# Shaping a minibinder against eIF5A

An exposed isoleucine on a beta strand, with a methionine and several acidic residues nearby, marks this site on eukaryotic translation initiation factor 5A (eIF5A) from Plasmodiophoridae. The binder is a helical protein of 90 residues. All structures and binding outcomes here are computed, and none has been measured.

Target sequence: MADESSENASKMTPIKAGSLKKGGYLQIKGHPCKIMSMSTSKTGKHGHAKMNIVGVDVLTSKKYEDMTPTSHTVMVPIVTKTEFQVIDIADGYVHIMDEDGTPIEDVKLPEDELGTQIQEAFEAGDKDVLVTVLQAPEGEDANQANWVRMIVSFKTVGQ

Starting binder: MSEAEKRFLRRIYSGFLRELQELAKEYAPFSGTPEGRRAQREANILKVYLNYAKKNPSGYPDNIPIETYLTHLPRLREVLRRLREEARRQ

The binder's second helix lays Arg41, Asn44, Ile45 and Val48 against that isoleucine, target Ile87, while binder Tyr52 reaches target Met97, Asp98 and Glu99. Each trial mutates the incumbent, the best design so far, and is compared with it. All mutations are in the binder.

## The second helix and its surroundings

Problem: Can the Arg41Glu and Ile45Val variant out-bind the starting design?

Solution: No, it is predicted to fall short. Binder Arg41 loses its salt bridges to target Asp88 and Glu105, its hydrogen bond to His95 and its packing on Ile87. The shorter valine leaves target Ile87 and Met97, and the binder docks differently. Charge repulsion and lost packing may both contribute.

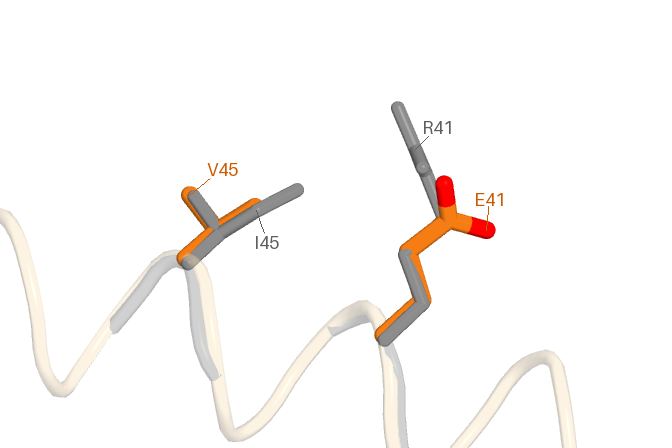
Arg41Glu and Ile45Val, with the old binder overlaid on the new pose; close-ups show old side chains gray, new ones orange and target residues blue, though none is near enough here. Each close-up shows one of several predicted models, with close polar atoms joined by dashes; the discussion ignores those that don't recur across predictions.

Problem: How would you describe the impact of Gln40Arg and Thr71Arg on binding?

Solution: Positive, the prediction says, and both are carried forward. Binder Gln40 has no stable partner, whereas Arg40 lies against target Phe122 and hydrogen-bonds to its backbone. Arginine's reach and hydrogen-bond donors plausibly suit this spot. Position 71 makes no lasting contact either way.

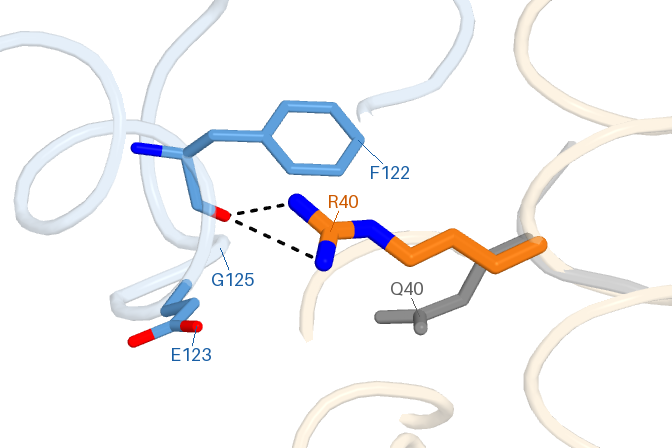
Gln40Arg beside target Phe122, Glu123 and Gly125.

## The first helix and the periphery

Problem: If we introduce Lys25Glu and Asn51Lys, should we expect improvement?

Solution: No, expect no meaningful change, so the incumbent stays. Binder Lys25 rests on target Asp126, which glutamate only grazes. Lys51 turns a faint contact with target Gln85 into a hydrogen bond and pairs with Asp128, while binder Lys55 gains a salt bridge to target Glu99. Gains and losses may cancel.

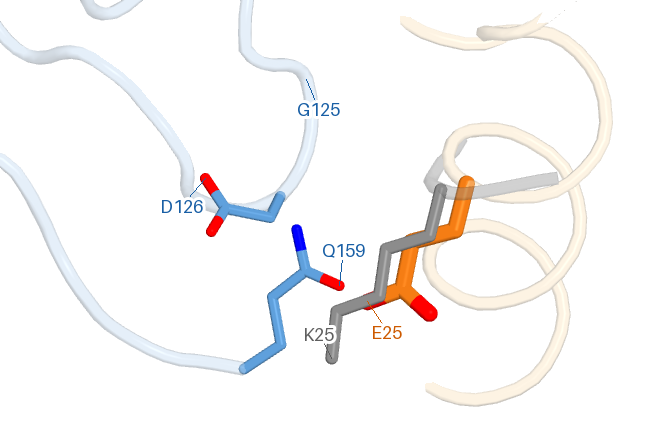
Lys25Glu near target Gly125, Asp126 and Gln159.

Problem: Could you check whether Pro29Lys and Leu70Asn give the target a stronger partner?

Solution: Yes, a stronger partner is predicted, and both mutations are kept. Neither position steadily touches the target before or after, so contacts do not explain the gain. Removing a proline might stabilize the first helix, but that mutation is not tested alone.

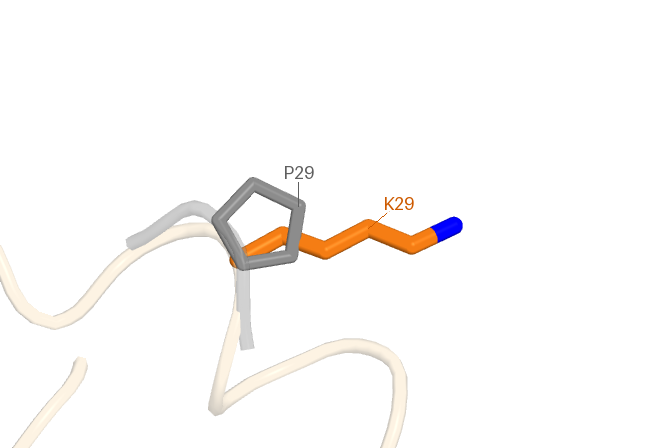
Pro29Lys, with no target residue close enough to draw.

## Around target Phe122 and the hydrophobic patch

Problem: Do Gln21Lys and Arg40Leu strengthen the binder's hold?

Solution: No, predicted binding gets far weaker. Binder position 21, which now rests on target Gln159, keeps that contact as lysine. Leu40 only brushes target Phe122, and its side chain cannot donate arginine's hydrogen bond, making it the likelier cause.

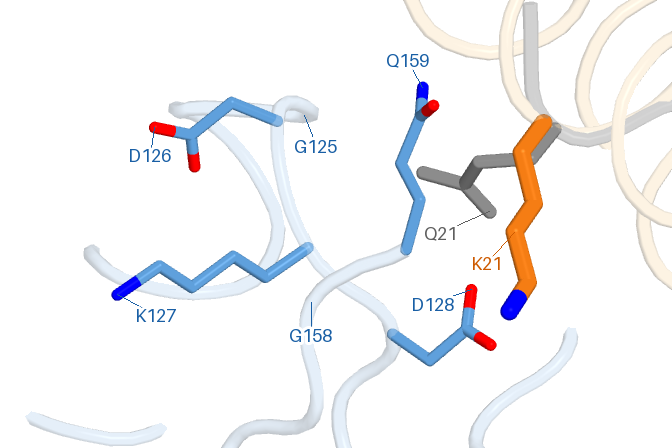
Gln21Lys near target Asp126, Lys127, Asp128 and Gln159.

Problem: Should Arg40Glu with Val48Leu be adopted or avoided?

Solution: Avoided, since predicted binding drops sharply. In the incumbent, Arg40 holds target Phe122 and binder Val48 fits against target Gln85 and Met97. The variant cannot be placed reliably, so its contacts are unknown. An acid facing an acidic surface and extra bulk at position 48 are both possible causes.

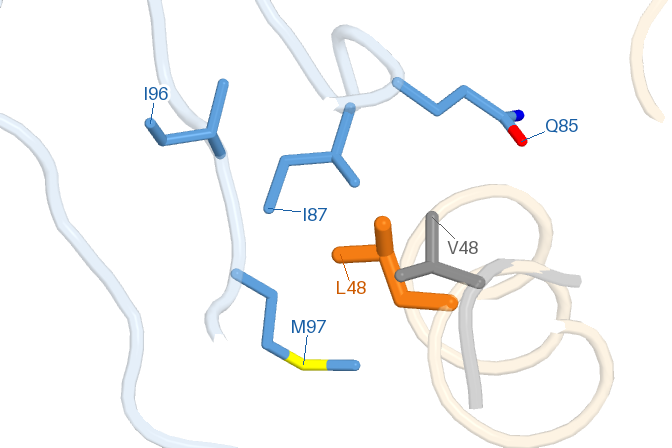
Val48Leu, overlaid on the earlier design's pose, near target Gln85, Ile87 and Met97.

Problem: Can the Arg40Ser and Tyr49Phe variant out-bind the incumbent?

Solution: No, it is computed to fall far short. Serine loses arginine's hold on target Phe122, probably for lack of reach. Either ring at binder position 49 merely skims target Met97, so suspicion falls mainly on position 40.

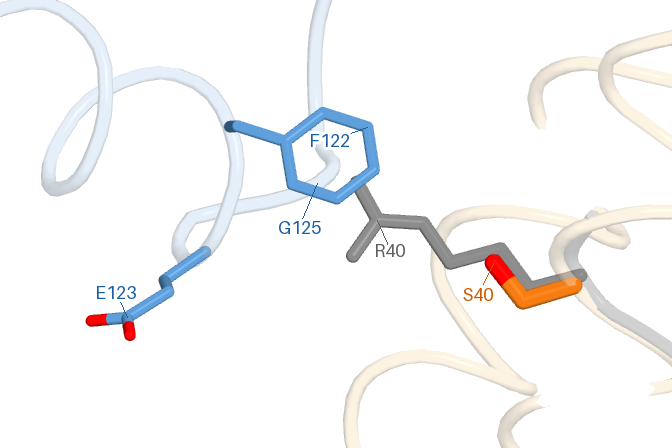
Arg40Ser beside target Phe122, Glu123 and Gly125.

Problem: What impact do Ile45Tyr and Tyr52Glu have on binding?

Solution: A strongly negative one is predicted. Tyr45 still covers target Ile87 and Met97, but Glu52 gives up the hydrogen bond to the target's Met97 backbone and the packing on Asp98 and Glu99, acids that may repel it. Binder Arg41 also loses target His95 and Glu105, and binder Lys25 leaves target Asp126, perhaps because the bulky Tyr45 disturbs the fit.

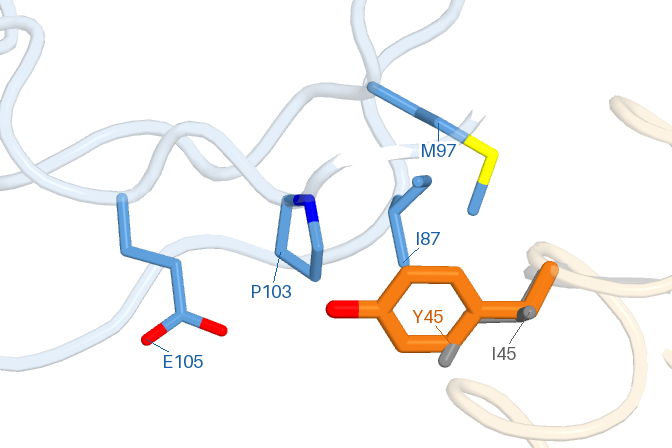
Ile45Tyr among target Ile87, Met97, Pro103 and Glu105.

Problem: With Ser14Glu and Arg40Gln, should we expect the binder to improve?

Solution: No, expect a decline. Binder position 14 has no stable contact in either form, and the restored Gln40 hardly reaches target Phe122. Because binder Arg71 is still present, this points to Arg40 as the source of their earlier gain, although Glu14 clouds the comparison.

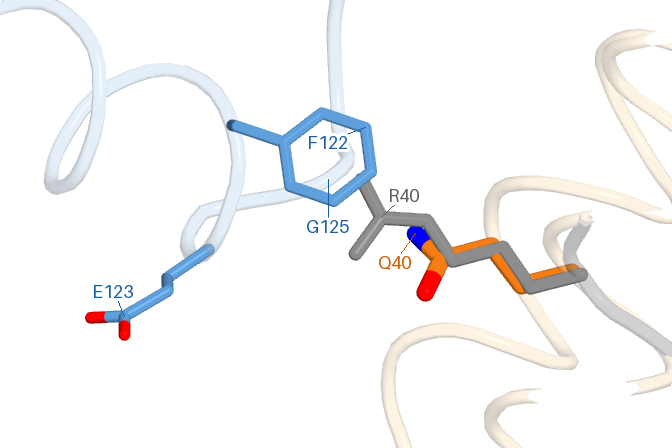
Arg40Gln beside target Phe122, Glu123 and Gly125.

## The flanks at target Asp128 and Glu99

Problem: Do Gln21Met and Tyr52Phe give the target a stronger partner?

Solution: No, an equivalent one is predicted, and neither is kept. Met21 retains contact with target Gln159 and adds Lys127. Phe52 loses the hydrogen bond to the target's Met97 backbone but still lies on Asp98 and Glu99. The ring seems to matter more than the hydroxyl, unless methionine masks a loss.

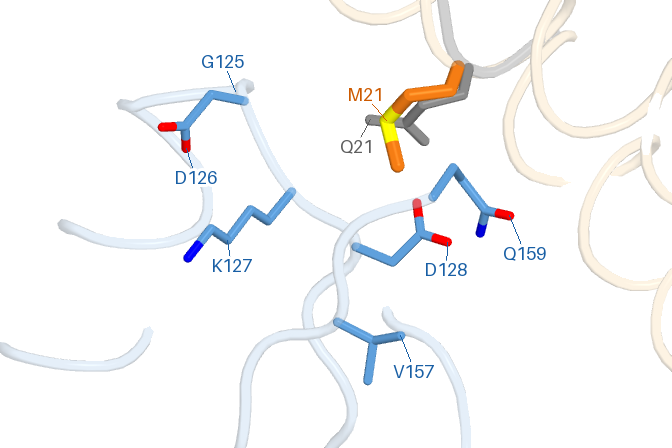
Gln21Met near target Asp126, Lys127, Asp128 and Gln159.

Problem: Do Asn44Gln and Tyr52Leu tighten the binder's grip?

Solution: No, modelled binding gets weaker. Gln44 stays against target Ile87 but trades the hydrogen bond to its backbone for one to Gln85. Leu52 keeps none of tyrosine's contacts, again suggesting a need for a ring. Binder Leu17 and Arg18 gain contact with target Gln159, while binder Lys25 leaves target Asp126.

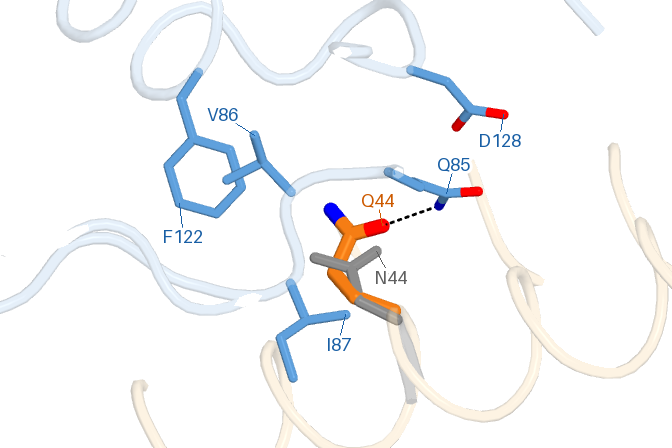
Asn44Gln near target Gln85, Ile87, Phe122 and Asp128.

Problem: Should Leu17Tyr with Asn51His be adopted or avoided?

Solution: Adopted, since the pair boosts predicted binding and joins the incumbent. Where Leu17 has no stable contact, Tyr17 hydrogen-bonds to target Gln85 and Asp128, a natural role for a hydroxyl on a long, rigid side chain. His51 gives up asparagine's bond to Gln85. Binder Gln21 and Lys47 gain hydrogen bonds to target Asp128 and Gln85, respectively, while binder Ile45 leaves target Met97. The rearranged polar network plausibly explains the gain, though neither mutation is isolated.

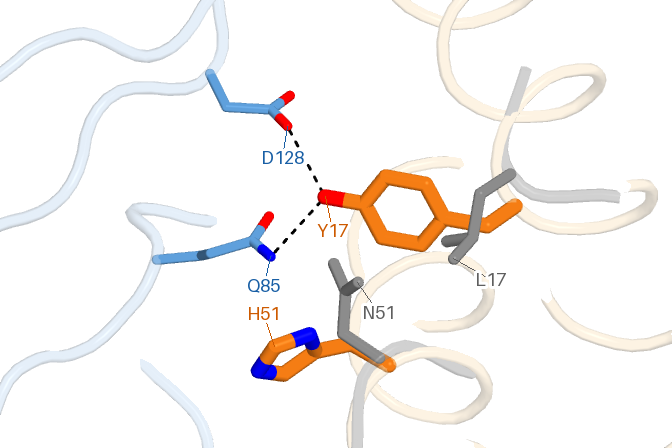
Leu17Tyr and Asn51His beside target Gln85 and Asp128.

## Across the target's strands

Problem: Can the Arg41Pro and Tyr52Phe variant out-bind the incumbent?

Solution: No, it is predicted to fall far short. Pro41 retains only a touch on target Asp88, and Phe52 only on Glu99. The binder shifts, bringing its Ile45 and Tyr49 onto target Met97 but breaking the hydrogen bonds of its Tyr17 and Gln21. Since Tyr52Phe is tolerated alongside Gln21Met, the likelier culprit is proline, which removes the salt bridges and may distort the helix.

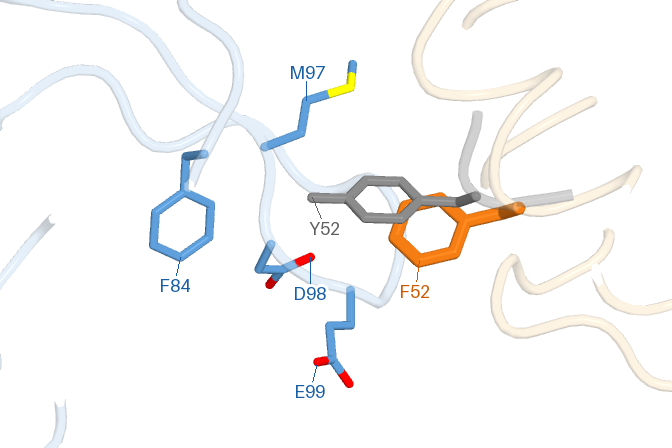
Tyr52Phe near target Phe84, Met97, Asp98 and Glu99.

Problem: How would you describe the effect of Gln21His and Val48Leu?

Solution: Strongly negative, by prediction. His21 exchanges a hydrogen bond to target Asp128 for packing on Gln159. Leu48 still meets target Gln85 and Met97, but binder Tyr17 and Lys47 lose their hydrogen bonds. New packing by binder Ile45 and Tyr49 around target Met97 does not compensate. Either mutation could be unsettling the polar network.

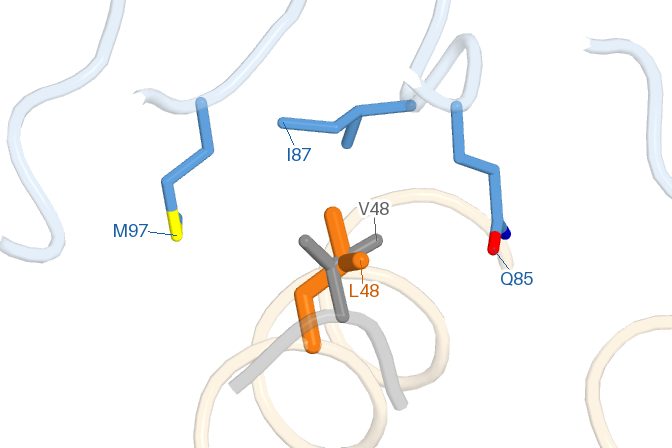
Val48Leu against target Gln85, Ile87 and Met97.

Problem: If we introduce Arg40Lys and Arg41Asp, should we expect improvement?

Solution: No, expect a steep decline. The incumbent's arginines engage target Phe122, Ile87, Asp88, His95 and Glu105, whereas the variant has no trustworthy placement. Binder Asp41 probably clashes with the target's acids, so lysine's suitability at position 40 remains unresolved.

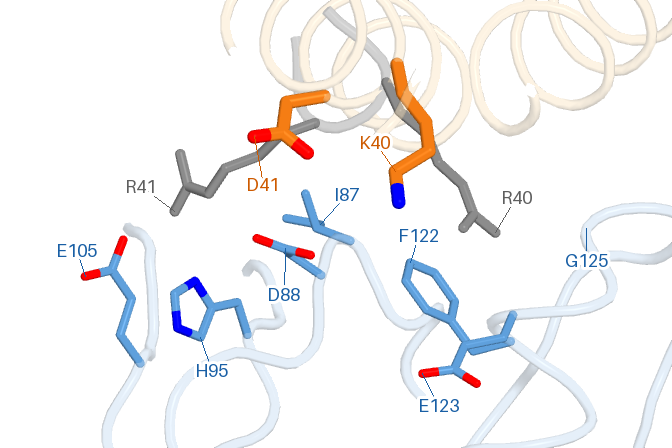
Arg41Asp and Arg40Lys with target Ile87, Asp88, His95, Glu105 and Phe122.

## The whole interface

The best design comes from the Leu17Tyr and Asn51His trial and also carries Pro29Lys, Gln40Arg, Leu70Asn and Thr71Arg. Its predicted binding is far better than the starting design's, and its interface is modelled with confidence.

Final binder: MSEAEKRFLRRIYSGFYRELQELAKEYAKFSGTPEGRRARREANILKVYLHYAKKNPSGYPDNIPIETYNRHLPRLREVLRRLREEARRQ

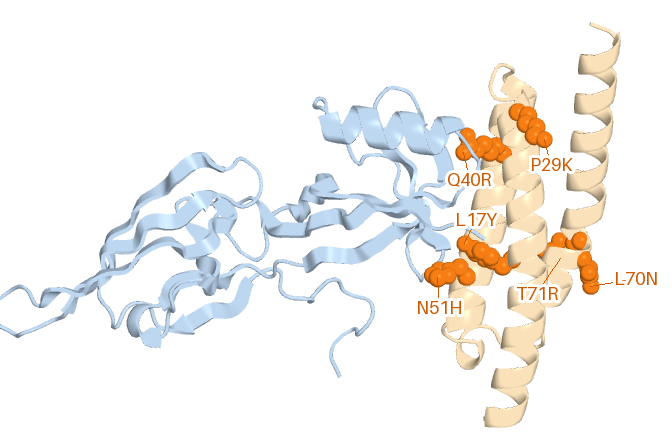
The final complex, with the target pale blue, the binder pale orange and side chains that differ from the start as orange spheres.

The predictions favor a helix with compact hydrophobic residues, Ile45 and Val48, over the target's Ile87 and Met97 patch, and binder Asn44 bonding to the Ile87 backbone. They favor arginine at binder position 40 to reach target Phe122, and at 41 to pair with target Asp88 and Glu105. On one flank, binder Tyr17, Gln21 and Lys47 supply polar partners for target Gln85 and Asp128. On the other, an aromatic ring at binder position 52 covers target Asp98 and Glu99, with binder Lys55 adding a salt bridge.

Because mutations come in pairs, the cautions are inferences. The predictions disfavor acids at binder positions 40, 41 and 52, shorter side chains at 40, proline at 41, extra bulk at 45 or 48, and loss of the ring at 52.